User: The target is a helix-turn-helix transcriptional regulator from the Patescibacteria group.

Target sequence: MQTQLSLGQKIRYARRSLGMSQKELGEMLNLSDKAVSAYEVGRAVPPIETLKDISKFTSKPMSYFINESTKTEQTIAEKIASIEEELRQIKEMLSNQENS

Starting nanobody, numbered sequentially along the chain: QVQLVESGGGSVQAGGSLRLSCAASGNISSLLNIGWFRQAPGKEREGVAALYLPGSYPYYADSVKGRFTVSLDNAKNTVYLQMNSLKPEDTALYYCAARRIGSPGGGSPLLSADYWGQGTQVTVSA

Structure prediction before any mutation:
């Protein structure tokens, strides 16, 4: 079962990949380590300006943090394509009246 | 391995300026930051400034904020420390230092490094 990463998990992953503690990231961004911890576990949502600072510091674009999974977008596109194909098939069936 | 070579040290009168250079070579893509520590006679070595390479984000010790600026020349893999409004208390041996991505830092931006240069002396006379 694939789970989409939460905003907090994305922040944690970005921090950990740099080898930084919550305290170190907080020091760089003028946040307490408790504030960083709260953001990472989802107890609080960072203000947009804080998220911009995290984005700049970690070199992850804002889209990395705020966008839904590309898996979801791919699934929607796949459903649309499937629906379009079904519609095409139905139109052919109405036109052709296949025997056999 | 990363090698760090400092230059630009010297003697100036109080109020003067110096620019230190740190040329980095080797596996530079593995680095989280490059920065500067200093050690005055009889004192512990202390962090001065660092440039975090992701995002090109600078960090400064309170004692130097507003007077010192860290910057990077990507083409030369060289980090500079521009030191303005120098005071006698800035007299120290200045080390270029770098920390690897993934290496623990002890909870503060200016606490530790994995690679060290040889040091360059800065002397500020009254």
């Amino acid at each position: 079962m694939q789970t989409q990463l939460s905003l907090g998990q994305k922040i944690r992953y970005a921090r950990r990949s740099l080898g930084m503690s919550q305290k170190e990231l907080g020091e760089m961004l003028n946040l307490s380590d408790k504030a960083v911890s709260a953001y990472e576990v989802g107890r609080a949502v960072p203000p947009i300006e804080t998220l911009k600072d995290i984005s700049k510091f970690t070199s992850k674009p804002m889209s990395y943090f705020i966008n839904e999974s590309t898996k979801t977008e791919q699934t929607i596109a796949e459903k649309i394509a499937s629906i379009e194909e079904e519609l095409r098939q139905i139109k052919e069936m109405l036109s052709n009246q296949e025997n056999s | 391995q990363v090698q760090l070579v400092e230059s630009g040290g010297g003697s100036v009168q109080a109020g003067g300026s110096l620019r230190l250079s740190c040329a980095a070579s080797g596996n530079i893509s593995s680095l989280l930051n490059i920065g500067w520590f200093r050690q005055a006679p009889g004192k512990e070595r202390e962090g001065v400034a660092a440039l975090y390479l992701p995002g090109s984000y600078p960090y400064y010790a309170d004692s130097v904020k507003g007077r010192f600026t860290v910057s990077l020349d990507n083409a030369k893999n060289t980090v500079y420390l521009q030191m303005n409004s120098l005071k006698p208390e800035d007299t120290a041996l200045y080390y270029c230092a770098a920390r690897r991505i993934g290496s623990p830092g002890g909870g503060s931006p200016l606490l530790s490094a994995d690679y060290w240069g040889q040091g360059t002396q800065v002397t500020v006379s009254a």

Each effect described here comes from a computer's rating of a predicted interface, so structures and outcomes alike are calculated, not measured.

What does valine in place of Arg99, in the binder's CDR3, do?

Model: This mutant is strongly disfavored by the calculation. Arg99 forms a salt bridge with target Glu24 and a hydrogen bond to the backbone of target Gly19. Short, uncharged valine can supply neither, which probably explains why the mutant cannot be placed reliably. The starting design remains the reference.

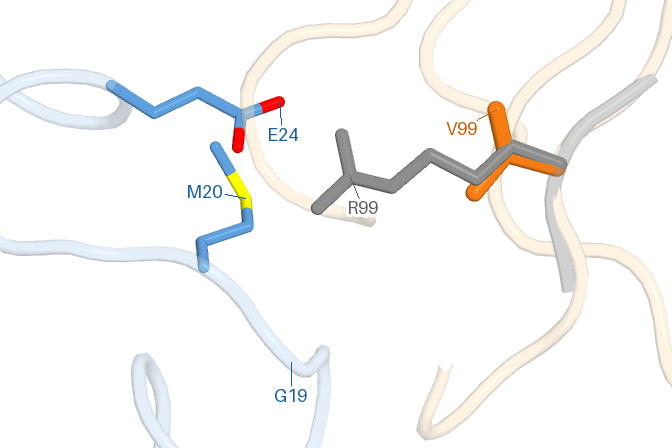
Valine in place of Arg99, overlaid on the reference pose near target Gly19, Met20 and Glu24, with the old side chain gray, the new one orange and target residues blue. Dashes in these pictures mark polar contacts in a single prediction; the description keeps to bonds found in a majority of the models.

User: What about histidine in place of Gly105, also in CDR3?

Model: The prediction is essentially unchanged, so the edit is dropped. Glycine only grazes target Gly19 and Glu24, and histidine grazes just Gly19. Binder Gly107 gains backbone hydrogen bonds to target Ser21 and Glu24, while binder Tyr52 loses contact with target Met20, for no net benefit.

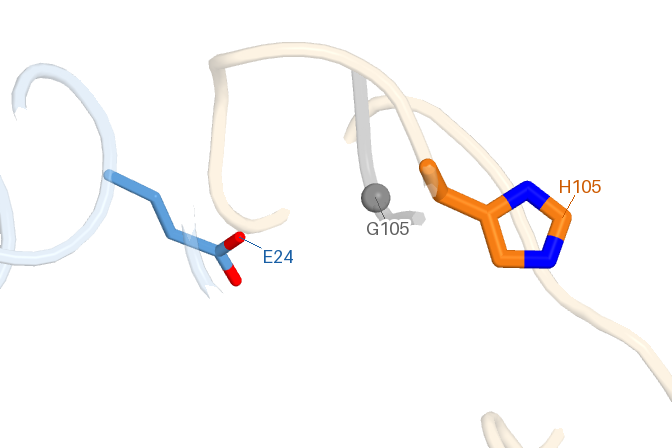
Histidine in place of Gly105, with target Glu24.

User: And arginine in place of Tyr57, in CDR2?

Model: The calculation rates it level with the reference, and tyrosine stays. The ring lies against target Met28, Leu29, Lys56 and Phe57. Arginine keeps Met28 and Phe57 and hydrogen-bonds to target Asn30 and the Glu27 backbone, though binder Tyr52 and Tyr59 lose some packing. Its long stem and polar tip seem a fair trade for the ring.

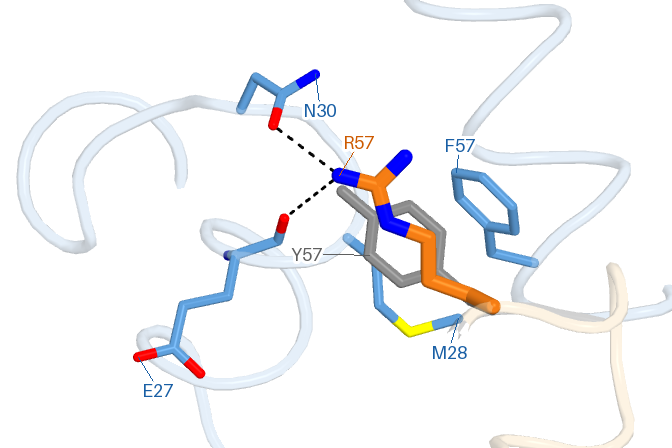
Arginine in place of Tyr57 near target Glu27, Met28, Asn30 and Phe57, with the old binder overlaid on the new pose.

User: How does isoleucine in place of Ser108, in CDR3, fare?

Model: It is expected to bind about as well, and is not kept. Serine skims target Glu24, whereas isoleucine rests against target Lys23. Binder Gly107 again gains backbone hydrogen bonds, and binder Leu32 reaches target Met20, but binder Tyr52 and Tyr57 lose their respective contacts with target Met20 and Met28. The gains and losses appear to cancel.

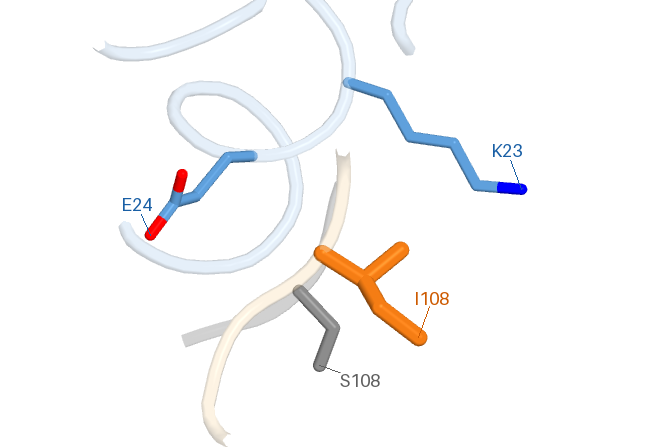
Isoleucine in place of Ser108, with target Lys23 and Glu24.

User: What happens with serine in place of Pro58, in CDR2?

Model: The calculation is indifferent, and the reference stands. Proline only brushes target Met28, and serine makes no lasting contact, suggesting that the interface depends little on this rigid ring.

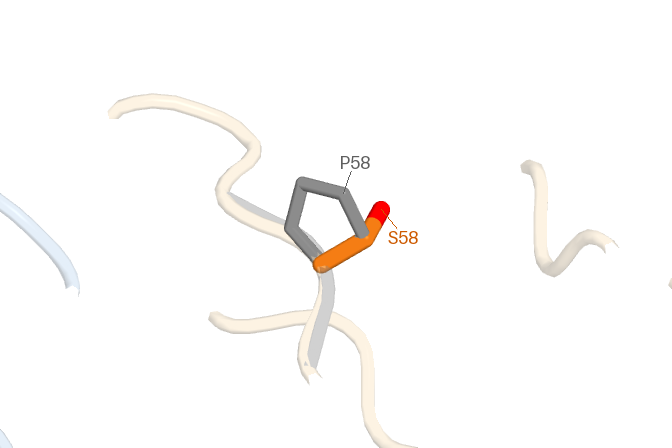
Serine in place of Pro58, with the old binder overlaid on the new pose and no target residue close enough to draw.

User: And proline in place of Tyr52, in the same loop?

Model: That is expected to be a much weaker binder, so it is set aside. Tyr52 covers target Met20, Met28 and Phe57 and hydrogen-bonds to target Glu24. The mutant has no dependable predicted pose. Proline lacks both the broad ring and the hydroxyl, and may also distort the backbone.

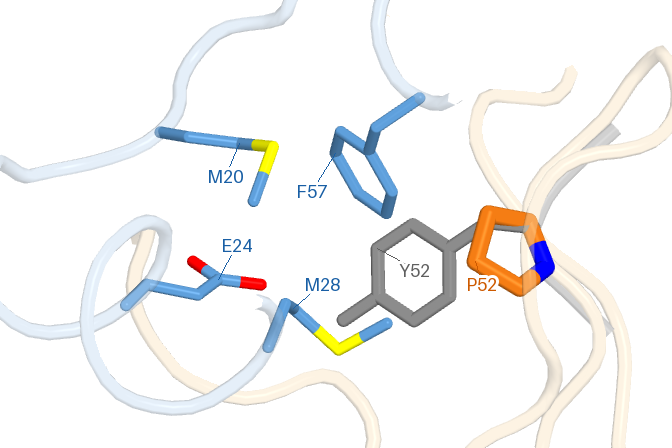
Proline in place of Tyr52, overlaid on the reference pose near target Met20, Glu24, Met28 and Phe57.

User: What does phenylalanine in place of Pro54, also in CDR2, do?

Model: The calculation strongly favors it, and this mutant becomes the reference. Proline touches only target Leu18, while phenylalanine also reaches target Phe57 and Ser59. The larger ring plausibly covers more of a hydrophobic patch formed by Leu18 and Phe57. Binder Tyr57 gains a hydrogen bond to the target's Glu27 backbone, although binder Tyr52 and Tyr59 give up some packing.

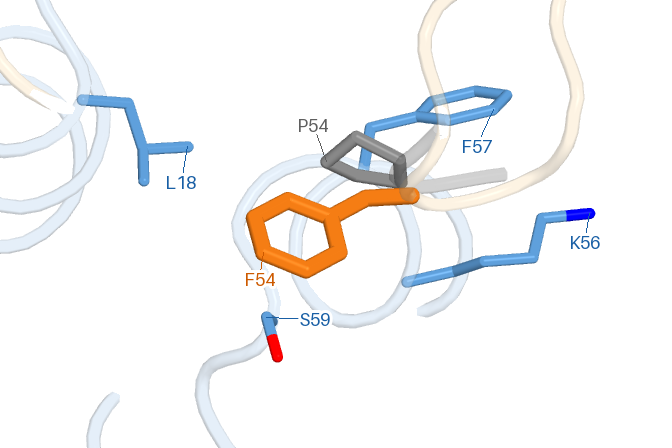
Phenylalanine in place of Pro54 near target Leu18, Lys56, Phe57 and Ser59, with the old binder overlaid on the new pose.

User: What about lysine in place of Gly107, in CDR3?

Model: Predicted binding hardly moves, and glycine stays. It sits at the fringe of target Ser21 and Glu24, while lysine merely brushes target Lys23. The added positive charge finds no salt bridge, despite the glutamate nearby.

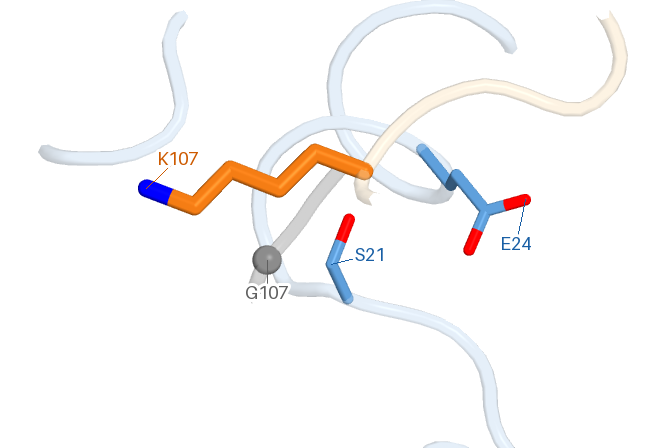
Lysine in place of Gly107, with target Ser21 and Glu24.

User: And isoleucine in place of Leu32, in CDR1?

Model: This one is disfavored by the calculation and is dropped. Isoleucine keeps leucine's contact with target Leu18 and adds target Met20, but binder Arg99 loses its hydrogen bond to the target's Gly19 backbone. Branching closer to the backbone may disturb that bond, at a cost the extra packing does not repay.

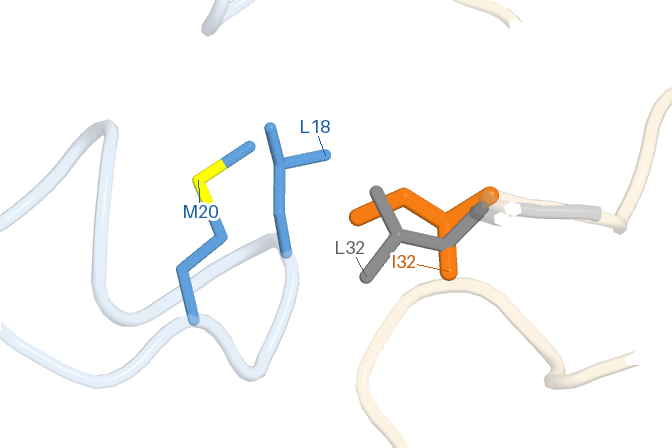
Isoleucine in place of Leu32, with target Leu18 and Met20.

User: How about proline in place of Gly55, in CDR2?

Model: A much weaker binder is expected, so the reference is unchanged. Proline presses against target Lys56 and Phe57, which glycine only skims, but binder Phe54 loses contact with target Leu18. The loop may need glycine's backbone freedom to seat the neighboring ring.

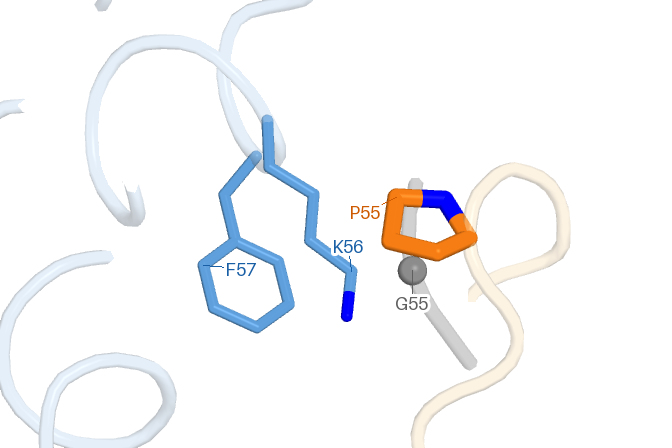
Proline in place of Gly55, with target Lys56 and Phe57.

User: What does phenylalanine in place of Arg99 do?

Model: It is heavily disfavored by the calculation, and arginine stays. The bonds to target Glu24 and Gly19 are beyond a nonpolar ring, and no trustworthy pose emerges. Bulk apparently cannot substitute for charge and hydrogen bonding.

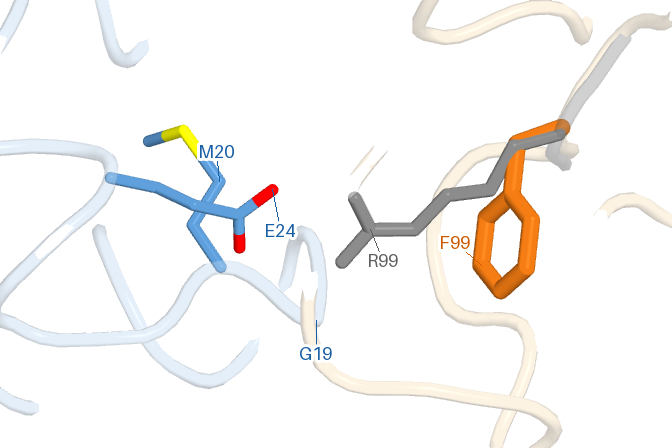
Phenylalanine in place of Arg99, overlaid on the reference pose near target Gly19, Met20 and Glu24.

User: And phenylalanine in place of Leu110, in CDR3?

Model: This mutant is expected to be a stronger binder and becomes the reference, carrying Phe54 with it. Neither side chain touches the target consistently here, so the contacts do not explain the gain. An effect on the shape of CDR3 is possible.

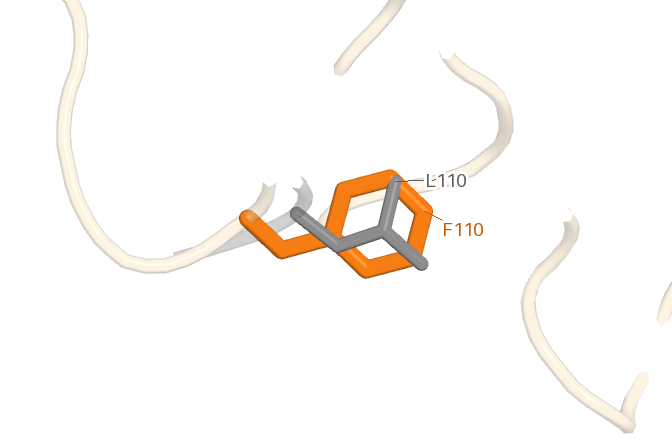
Phenylalanine in place of Leu110, with the old binder overlaid on the new pose and no target residue close enough to draw.

User: What about tyrosine in place of Gly102, in the same loop?

Model: The calculation disfavors it, and it is not carried forward. The backbone hydrogen bond with target Leu18 survives, and the ring adds contacts with target Arg16, Ser82 and Glu85. Elsewhere, binder Tyr52 settles against target Glu24, binder Tyr57 hydrogen-bonds to target Glu27, and binder Phe110 meets target Lys23. These additions leave the decline unexplained, though losing glycine's flexibility might contribute.

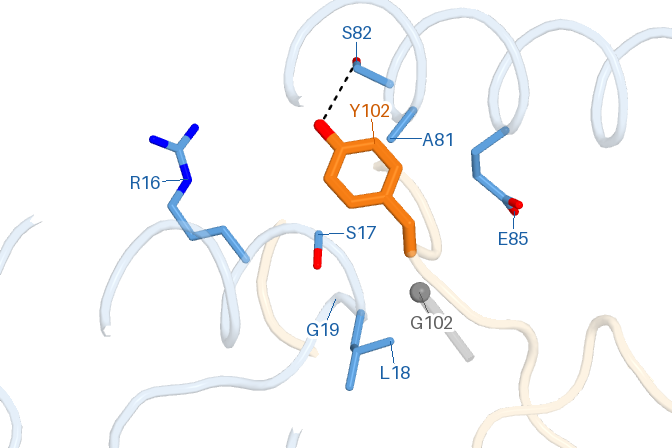
Tyrosine in place of Gly102, with target Arg16, Ser17, Leu18, Gly19, Ala81, Ser82 and Glu85.

User: How does alanine in place of Tyr57 fare?

Model: It is expected to bind far more weakly, and tyrosine is retained. In the reference, Tyr57 lies against target Met28 and Phe57 and hydrogen-bonds to the target's Glu27 backbone. With alanine, the prediction finds no convincing arrangement. Since arginine was tolerated earlier, the position seems to need reach and a hydrogen-bond donor more than an aromatic ring.

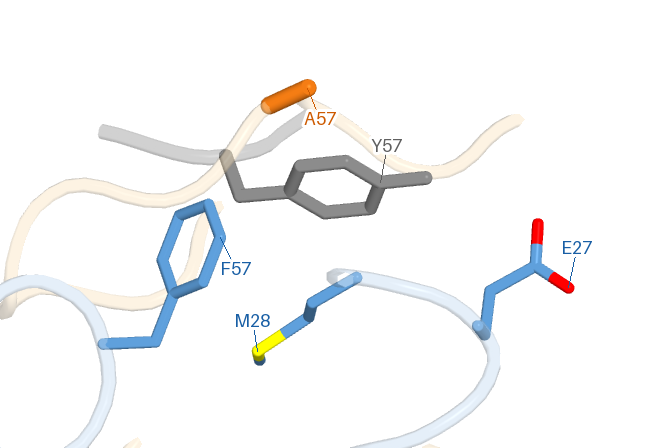
Alanine in place of Tyr57, overlaid on the reference pose near target Glu27, Met28 and Phe57.

User: And leucine in place of Gly107?

Model: The calculation strongly disfavors this mutant, so glycine remains. It has only glancing contacts with target Ser21, Lys23 and Glu24, yet with leucine the pose becomes uncertain. Size alone is an unlikely cause, because lysine was neutral in an earlier reference. Perhaps flexible lysine can turn toward solvent, while branched, nonpolar leucine fits poorly beside these polar residues.

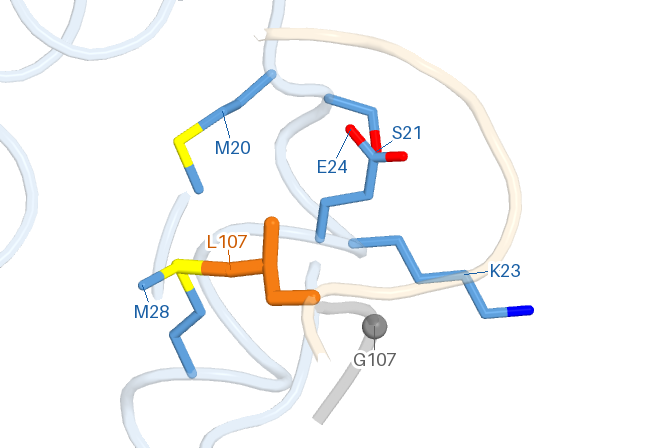
Leucine in place of Gly107, with target Met20, Ser21, Lys23, Glu24 and Met28.

User: What does phenylalanine in place of Leu111, in CDR3, do?

Model: It is favored by the calculation and joins the reference. Neither residue makes lasting contact with the target, so the effect is presumably indirect. Binder Tyr52 now rests against target Glu24, binder Tyr57 adds a hydrogen bond to target Glu27, and binder Phe110 reaches target Lys23. The disfavored Tyr102 mutant gained these same contacts, however, so they may not be the whole explanation.

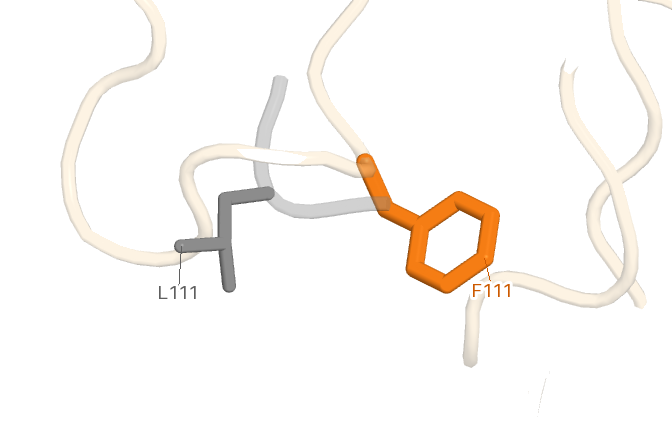
Phenylalanine in place of Leu111, with no target residue close enough to draw.

User: And alanine in place of Arg99?

Model: A far weaker binder is expected, and the edit is dropped. Alanine cannot bond to target Glu24 or Gly19 as arginine does, and no reliable pose results. Small, branched and aromatic replacements all fare similarly, pointing to the loss of arginine's charged tip as the shared cause.

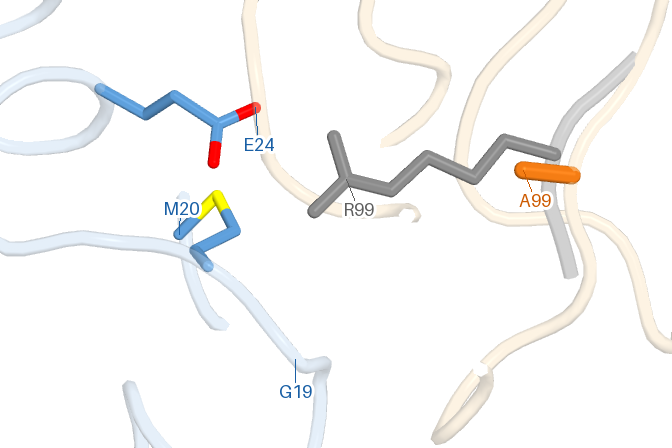
Alanine in place of Arg99, overlaid on the reference pose near target Gly19, Met20 and Glu24.

User: Which design comes out best overall?

Model: The one with phenylalanine in place of Pro54, Leu110 and Leu111. It is expected to be a much stronger binder than the start, and its interface is predicted with confidence.

Final sequence: QVQLVESGGGSVQAGGSLRLSCAASGNISSLLNIGWFRQAPGKEREGVAALYLFGSYPYYADSVKGRFTVSLDNAKNTVYLQMNSLKPEDTALYYCAARRIGSPGGGSPFFSADYWGQGTQVTVSA

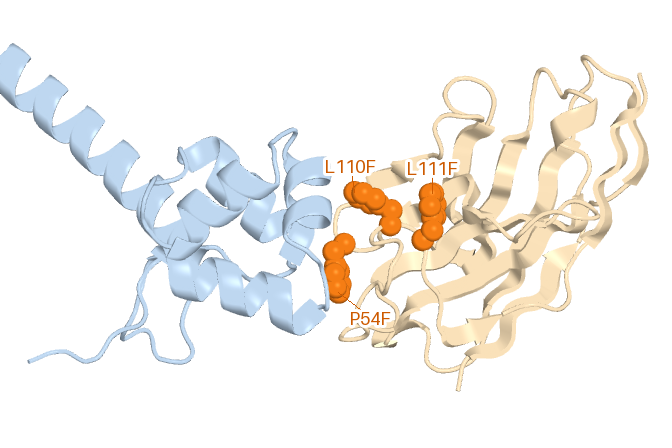
The final complex, with the target pale blue, the binder pale orange and the side chains that differ from the start as orange spheres.

User: What does this target want from a binder?

Model: The predictions favor hydrophobic cover for the target's helical Leu18, Met28 and Phe57 and the loop residue Met20, together with polar partners for its Glu24, Glu27 and exposed backbone.

On the binder, that means arginine at 99 for target Glu24 and Gly19, tyrosine at 52 for both packing and hydrogen bonding, and phenylalanine at 54 spanning target Leu18 and Phe57. Position 57 appears to need a long side chain that can donate a hydrogen bond. Binder Leu32, Ile101 and the Gly102 backbone engage target Leu18, while binder Tyr59 and Pro109 meet target Glu27 and Glu24, respectively. Phenylalanines at binder 110 and 111 are also favored, the former ending up against target Lys23, Glu24 and Glu27.

The predictions argue against nonpolar residues at binder 99, proline at 52 or 55, alanine at 57, isoleucine at 32, tyrosine at 102 and leucine at 107. Extra contacts alone are a poor guide, particularly when they displace an existing hydrogen bond or hydrophobic contact.